The target was a ferredoxin, a small iron–sulfur electron carrier, from Chromatiaceae. Its site comprised a helix bearing both acidic and basic side chains, the loops on either side, and a neighbouring strand.

Target sequence: MPKANITFDDIGKTVSVPAGTRVIEVSEQIGAGIMYGCREGDCGTCMMHVLEGRNNLTEPSVLEEKVLRENMANGQDRLACQAQILGDCRIKPA

The binder was an antibody Fv with this starting sequence: VH: EVQLLESGGGLVQPGGSLRLSCAASGFDVSYNDMSWVRQAPGKGLELVSDIEIDGNTYATYYSDSVKDRFTISRDDSKNTLYLQMNSLRAEDTAVYYCTVRKWTTFDYWGQGTLVTVSS VL: DIQLTQSPSSLSASVGDRVTITCRASQSVIKNGINRLHWYQQKPGKAPKLLIYRASVLQSGVPSRFSGSGSGTDFTLTISSLQPEDFATYYCQHFLSWPVTFGGGTKVEIK

Structure prediction before any mutation:
């Protein structure tokens, strides 16, 4: 199973995880503090800035994109509960 | 309120240069992809250039019609996008729009600045 | 490069009419099951405004009389009951890959 490094820039932590892992799951595991409400991609509570490696996350679904737009997200923002890690990336909570 | 305010357009002779600026407010350009789209008088829309940021690097795109003559850049500390236009030709005459790209759409547009290239 | 062909190039209509505009792509604009085709409205002297993204999703603040449909290569923008403020030029746009291209536009005028 390929591994990828994700860096939580706000706390300066980098962890190696299996490809396909959701960002929110890593955040919970290491106590990184990304807030969430629904975990279903229905709300914008888990919004994060992708500082580096945005092409190393899964593409947003139409539902995720709609939620991001409704919450005035930046173009590089994702929902941590929806984004899966495919390669090295660096993020911080929005 | 998101606002994009273009400036720097005007009359210029063929072979001349102009630098367009786009001052952004209401959002942080460092988290957004930015583009220039132009529209010749009475014509449709053409993407001119796009700039993405990923970490400390920029990925840029230029249409074939402007490649090697135009340079897109951004100054995130001033929240501003630029387009340096060199070796201008009559066919570059257009209104130039600054835009914010969200994934595959152009969501926010400035009012445009007119560039006229004529002797 | 992907060409987008809009039909008609112009039309005249009355307030209250149903208006249908088409956009045909020279090749499919689907990636990962998602249509990368979008619609914009441009009023004279103004910048374009995003109306519909991903072929069929209304942008926030767009009236429900606007709708989009289609998939792959053939797309339709429909205005169910034309209002005075809808007289404008409409563009489709794809971003499957570089270069991004726009359709030639459809001008909707008062009859």
């Amino acid at each position: 199973m390929p591994k990828a490094n994700i860096t939580f820039d706000d706390i300066g932590k980098t962890v190696s995880v299996p490809a396909g892992t959701r960002v929110i799951e890593v955040s919970e595991q290491i106590g990184a503090g990304i807030m969430y409400g629904c975990r279903e991609g229905d709300c914008g509570t888990c919004m994060m800035h992708v500082l580096e490696g945005r092409n190393n996350l899964t593409e947003p679904s139409v539902l995720e994109e709609k939620v991001l737009r409704e919450n005035m997200a930046n173009g590089q923002d994702r929902l941590a509960c929806q984004a899966q890690i495919l390669g090295d990336c660096r993020i911080k909570p929005a | 309120e998101v606002q994009l305010l273009e400036s720097g357009g005007g009359l210029v002779q063929p072979g001349g240069s102009l630098r367009l600026s786009c001052a952004a407010s209401g959002f942080d350009v460092s988290y957004n992809d930015m583009s220039w789209v132009r529209q010749a008088p009475g014509k449709g829309l053409e993407l001119v250039s796009d700039i993405e940021i990923d970490g400390n690097t920029y990925a840029t795109y230029y249409s074939d019609s402007v490649k090697d003559r135009f340079t897109i850049s951004r100054d995130d500390s001033k929240n501003t996008l630029y387009l340096q236009m060199n070796s201008l030709r009559a066919e570059d005459t257009a209104v130039y729009y600054c835009t914010v790209r969200k994934w595959t759409t152009f969501d926010y547009w400035g009012q445009g600045t007119l560039v006229t290239v004529s002797s | 490069d992907i060409q987008l062909t809009q039909s008609p190039s112009s039309l005249s209509a009355s307030v209250g009419d149903r208006v249908t505009i088409t956009c045909r792509a020279s090749q499919s604009v689907i990636k990962n099951g998602i249509n990368r085709l979008h619609w914009y409205q441009q009023k004279p002297g103004k910048a374009p405004k995003l109306l519909i993204y991903r072929a069929s999703v209304l942008q926030s603040g767009v009236p429900s009389r606007f709708s989009g449909s289609g998939s792959g290569t053939d797309f339709t923008l429909t205005i169910s009951s034309l209002q005075p403020e809808d007289f404008a030029t409409y563009y489709c746009q794809h971003f499957l890959s570089w270069p991004v291209t726009f359709g030639g536009g459809t001008k909707v005028e008062i009859k």

Residues are numbered sequentially along each chain. All structures and outcomes described here were computed from a model and remain untested by experiment. Each mutant was compared with its parent, the best design up to that point.

The first mutant combined heavy-chain S30G and D54E with light-chain Y53L and was predicted to destabilize the complex greatly. In the parent, heavy-chain S30 only grazed the target, D54 hydrogen-bonded to the backbone of target G53, and light-chain Y53 lay against target E65 and R69. The mutant could not be placed reliably, but a longer acid or the missing ring may have spoiled these fits.

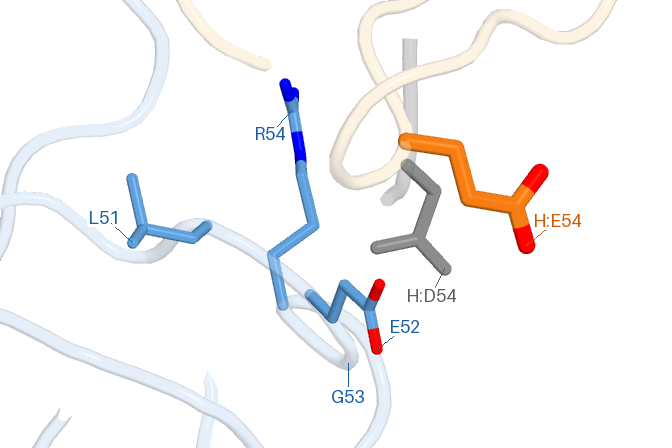
Heavy-chain D54E beside target E52 and G53, with the old side chain gray, the new one orange and target residues blue. Dashes in these pictures mark polar contacts in a single prediction; the description keeps to bonds found in a majority of the models.

Heavy-chain Y31S and D107N with light-chain R36W were expected to reduce affinity sharply. Heavy-chain Y31 had covered target H49, L51 and N74, while heavy-chain D107 and light-chain R36 had formed salt bridges with target R69 and E59, respectively. No dependable structure emerged, possibly because two charge pairs were removed at once.

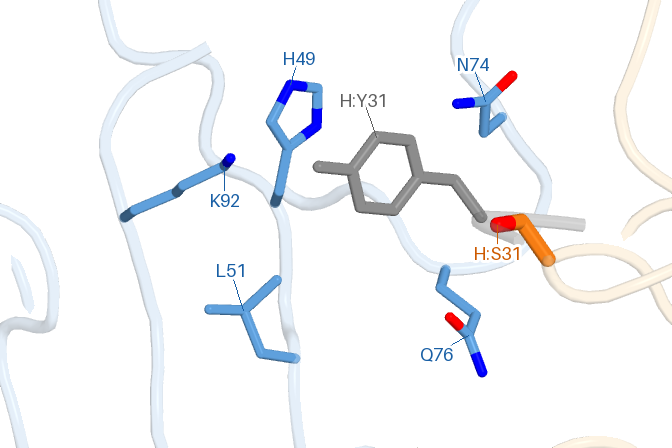
Heavy-chain Y31S with target H49, L51, N74, Q76 and K92.

With heavy-chain I53T, K102F and T105S, the modelled interaction became stronger. Heavy-chain K102 had reached target A73 and N74, whereas F102 rested on target L68, R69, A73 and G75. Heavy-chain S105 kept the hydrogen bond to target R69, and the backbone bond at position 53 moved from target Q76 to R54. A ring covering the helix end plausibly outweighed several contacts lost by heavy-chain Y31, although no swap was tested alone. All three were carried forward.

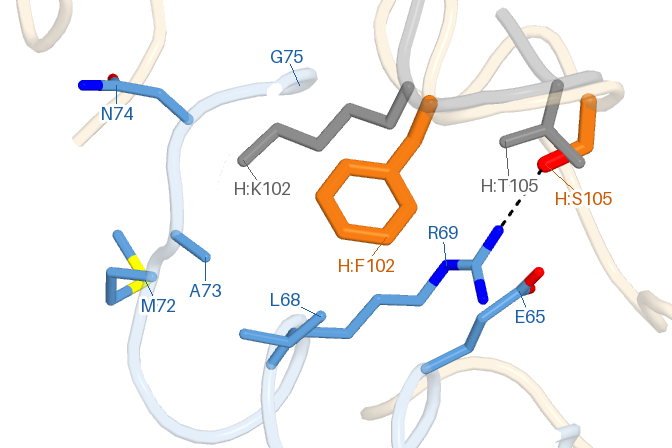
Heavy-chain K102F and T105S with target L68, R69, A73 and G75.

Heavy-chain D33N with light-chain I34R and R36L weakened the modelled interaction greatly and left the binding mode unresolved. Heavy-chain D33 had paired with target R54, light-chain R36 had paired with target E59, and light-chain I34 had touched target V62. Neutralizing two salt-bridge partners was a likely cause.

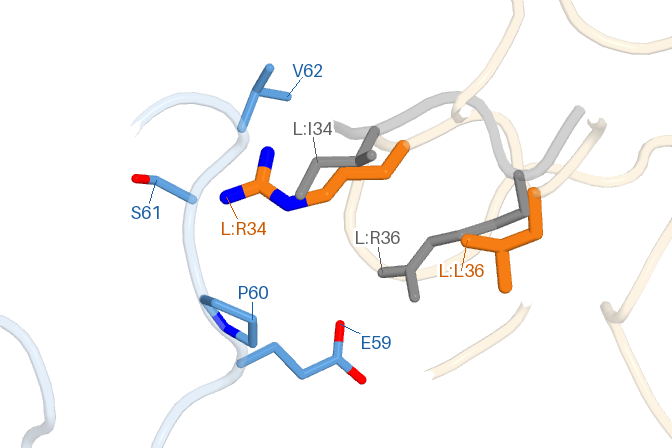
Light-chain I34R and R36L along target E59 to V62.

A mutant carrying heavy-chain Y31V and D54N and light-chain N32V was expected to reduce affinity. Heavy-chain V31 still touched target N74 but not Q76, and heavy-chain N54 kept a bond to the target R54 backbone while losing E52 and G53. Light-chain V32 could not replace the asparagine's hydrogen bond to target E59. These small losses probably added up.

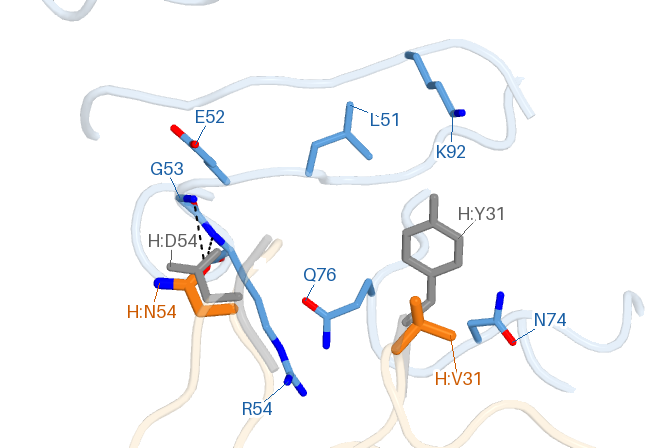
Heavy-chain D54N and Y31V with target E52, G53, R54, N74 and Q76.

Heavy-chain Y31R and N56L with light-chain R54K were predicted to destabilize the complex. Heavy-chain R31 gained hydrogen bonds and a salt bridge to target D77, position 56 stayed peripheral, and light-chain K54 retained the bridge to target E65. Losses elsewhere included the contact of heavy-chain F102 with target L68, but the contacts did not clearly explain the result.

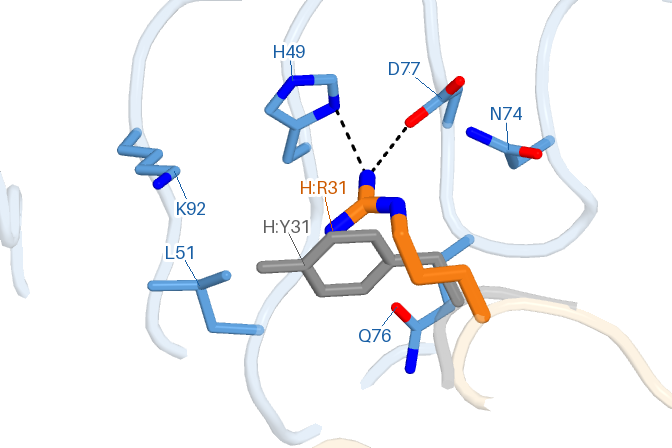
Heavy-chain Y31R with target H49, N74, Q76 and D77.

The heavy-chain swaps D33V, G55T and F102Y were expected to reduce affinity substantially. They removed the acid facing target R54, added a branched side chain where glycine had bonded to the target L51 backbone, and put a hydroxyl on the ring beside target L68. Lost charge pairing or crowding could have been responsible, but no trustworthy structure was available to distinguish them.

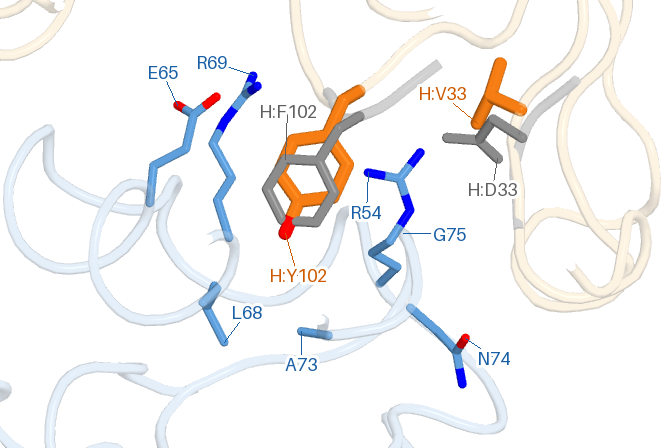
Heavy-chain F102Y and D33V with target R54, L68, R69 and A73.

The modelled interaction also became much weaker with heavy-chain Y31L, D33G and F102G. The Fv found no well-defined position, presumably because glycines could supply neither the salt bridge to target R54 nor the ring against target L68 and R69. Leucine may also have fitted target N74 and Q76 differently from tyrosine.

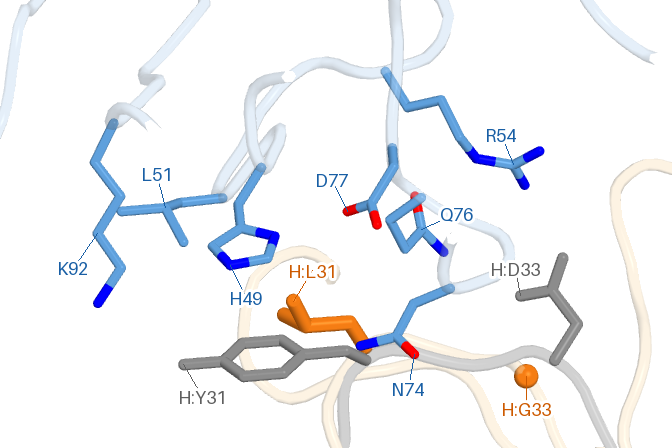
Heavy-chain Y31L and D33G with target R54, N74 and Q76.

Heavy-chain N32S and G55A with light-chain I34L were predicted to destabilize the complex severely. Heavy-chain N32 had hydrogen-bonded to target N74 and G75, heavy-chain G55 had met the target L51 backbone, and light-chain I34 had leaned on target V62. The new geometry was uncertain, but serine may have been too short, or even a methyl group too bulky beside the strand.

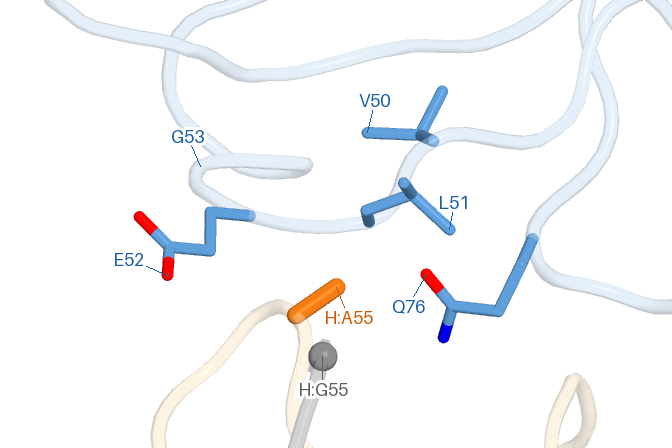
Heavy-chain G55A beside target V50 to G53.

Heavy-chain Y31H and N56D with light-chain I34P left the predicted affinity essentially unchanged. Heavy-chain H31 still touched target N74, D56 gave up only glancing contacts, and light-chain P34 kept target V62 while adding S61. These positions appeared to tolerate some variation, and the parent was retained.

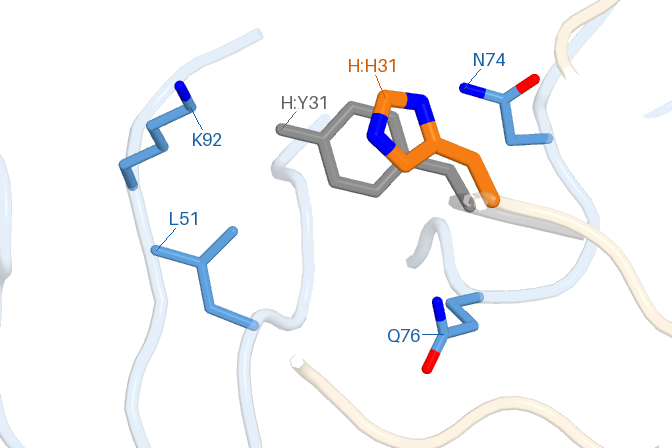
Heavy-chain Y31H with target N74 and Q76.

Heavy-chain W103L with light-chain I34K and L37F was expected to enhance affinity. Light-chain K34 preserved the contact with target V62 and added salt bridges to target E59 and E65 and a hydrogen bond to the P60 backbone. Heavy-chain L103 kept target E65 but lost P60 and R78, while light-chain position 37 remained off the interface. Lysine probably suited this patch by offering both a hydrocarbon stem and a positive tip; the earlier arginine had been accompanied by the removal of two salt bridges. This mutant became the parent.

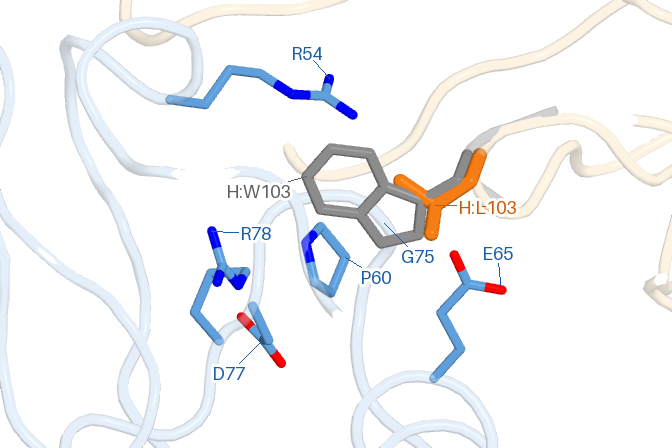
Heavy-chain W103L with target P60, E65 and R78.

Heavy-chain V29I, Y31G and T104D were predicted to stabilize the complex. Heavy-chain G31 exchanged the tyrosine's packing against target N74 and Q76 for a main-chain hydrogen bond with Q76, which also gained a bond from heavy-chain D33. Glycine may have let the loop settle closer. Heavy-chain positions 29 and 104 made no lasting target contact before or after, though indirect effects were possible. All three swaps were kept.

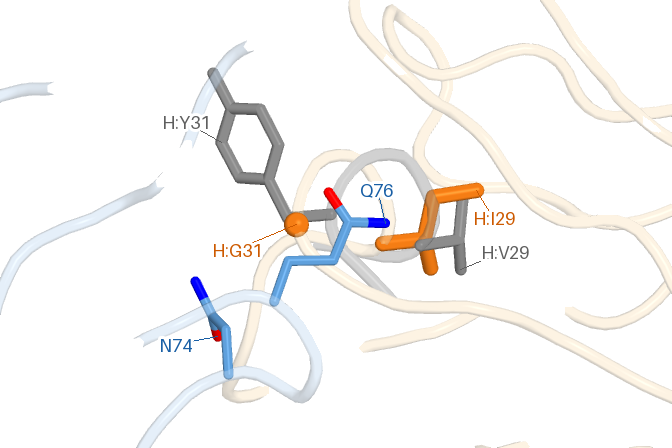
Heavy-chain Y31G and V29I with target N74 and Q76.

Introducing heavy-chain N32T, T53Y and S105K made the modelled interaction far weaker, with no reliable placement of the Fv. In the parent, heavy-chain N32 had bonded to target N74 and G75, the T53 backbone to target R54 and Q76, and S105 to target R69. The new shapes may have disturbed this network, and lysine would have brought a positive charge toward target R69.

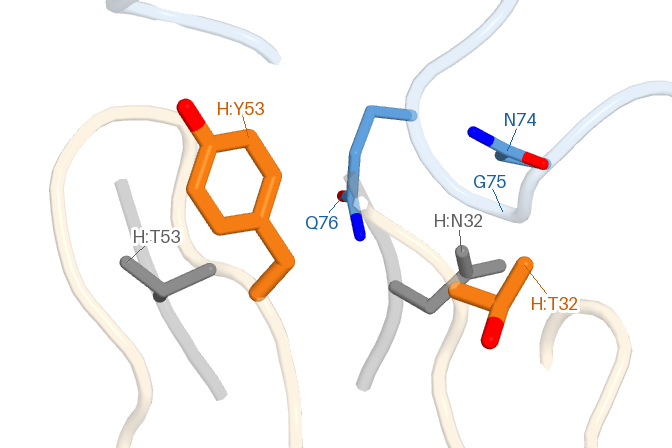
Heavy-chain T53Y and N32T with target N74, G75 and Q76.

Heavy-chain F102L and S105K with light-chain V57I were expected to reduce affinity greatly. Heavy-chain L102 only skimmed the surface that phenylalanine had covered, and K105 sat close to target R69 without the former hydrogen bond. The contact at light-chain position 57 shifted from target K66 to V62, and heavy-chain D33 and T53 lost hydrogen bonds. Poorer packing and charge repulsion were the likely causes.

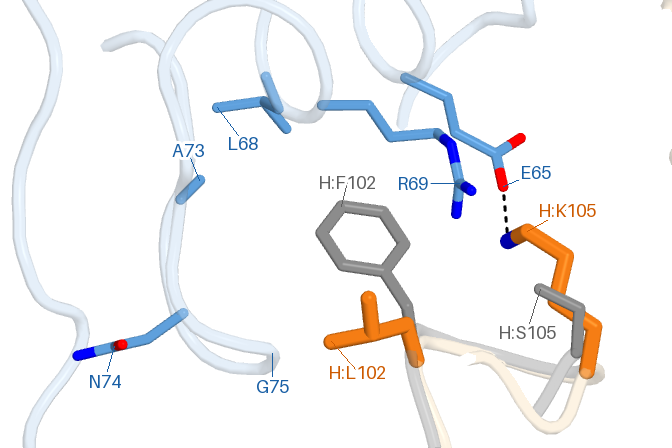
Heavy-chain F102L and S105K with target L68, R69, N74 and G75.

A large destabilization was predicted for heavy-chain D33G and F102G with light-chain K34I. These swaps removed the partner of target R54 and Q76, the ring on the helix end, and the charge bridging target E59 and E65. No convincing arrangement was found, consistent with losses across the whole site.

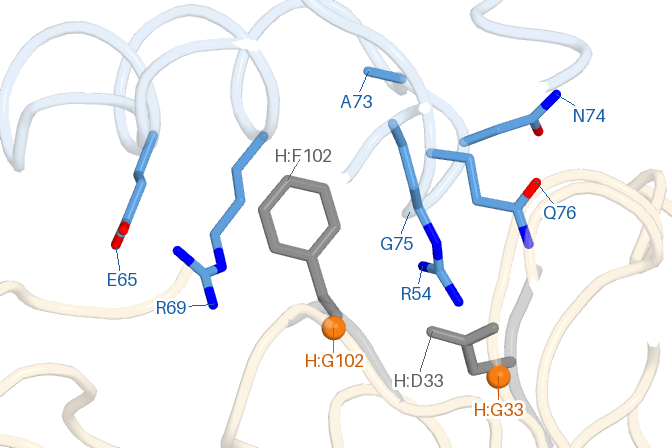
Heavy-chain F102G and D33G, laid onto the parent's pose, with target R54, R69 and Q76.

Heavy-chain G31S, N32G and L103S made the modelled interaction much weaker. Heavy-chain G31 and N32 had held target N74 to Q76 through hydrogen bonds, and L103 had rested against target E65. The mutant's orientation was uncertain, but losing the asparagine amide may have loosened the hold on the target loop.

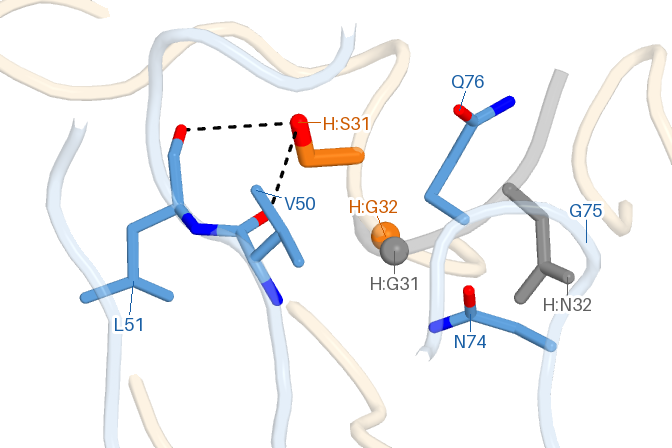
Heavy-chain G31S and N32G with target N74, G75 and Q76.

Heavy-chain G31N and N32F with light-chain K34L were expected to reduce affinity. The backbone bond at heavy-chain position 31 moved from target Q76 to G75, and F32 lay against target N74 and G75 without the asparagine's hydrogen bonds. Light-chain L34 lost both salt bridges and only brushed target P60 and V62. Nonpolar contact apparently did not make up for the polar bonds.

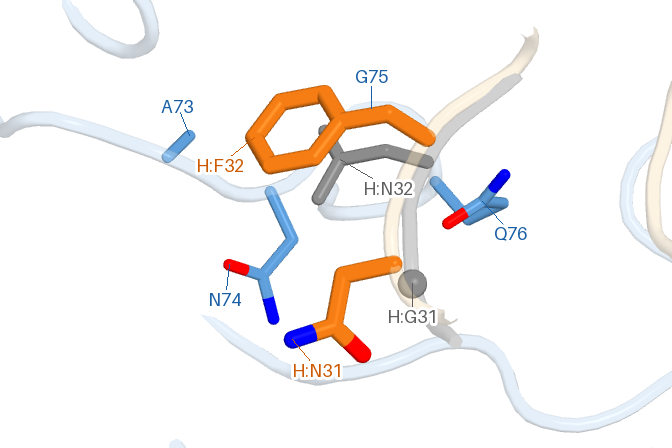
Heavy-chain N32F and G31N along target A73 to Q76.

The best design overall carried heavy-chain V29I, Y31G, I53T, K102F, W103L, T104D and T105S with light-chain I34K and L37F. Its interface was modelled with confidence, and its affinity was expected to be greatly enhanced over that of the starting Fv.

Its sequence was: VH: EVQLLESGGGLVQPGGSLRLSCAASGFDISGNDMSWVRQAPGKGLELVSDIETDGNTYATYYSDSVKDRFTISRDDSKNTLYLQMNSLRAEDTAVYYCTVRFLDSFDYWGQGTLVTVSS VL: DIQLTQSPSSLSASVGDRVTITCRASQSVIKNGKNRFHWYQQKPGKAPKLLIYRASVLQSGVPSRFSGSGSGTDFTLTISSLQPEDFATYYCQHFLSWPVTFGGGTKVEIK

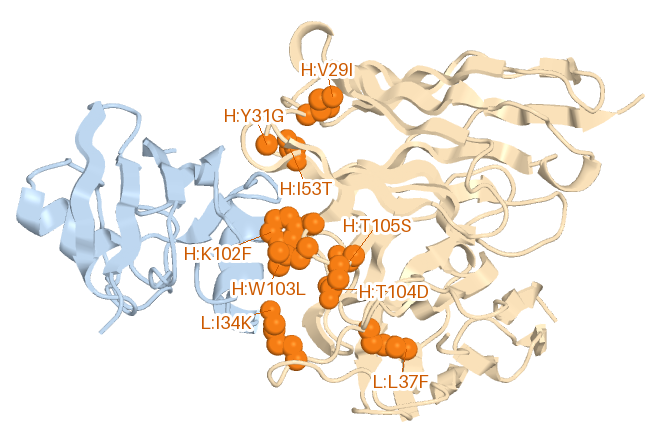
The whole final complex, with the target pale blue, the binder pale orange and side chains that differ from the start as orange spheres.

Because swaps always came in groups, preferences at single positions remained inferences. The predictions favored complementary charges across the site: acids at heavy-chain 33 and 52 for target R54, an acid at heavy-chain 107 for target R69, and light-chain K34, R36 and R54 for target E59 and E65. At the helix end, they favored phenylalanine at heavy-chain 102 and a small hydroxyl side chain at 105. Along target L51 to R54 and N74 to Q76, they favored close hydrogen bonding through heavy-chain G31, N32, D54, G55 and the T53 backbone.

The predictions disfavored mutants that removed the charge of heavy-chain D33 or light-chain K34 or R36, replaced heavy-chain N32 or F102, added a side chain at heavy-chain G55, or placed lysine at heavy-chain 105 beside target R69.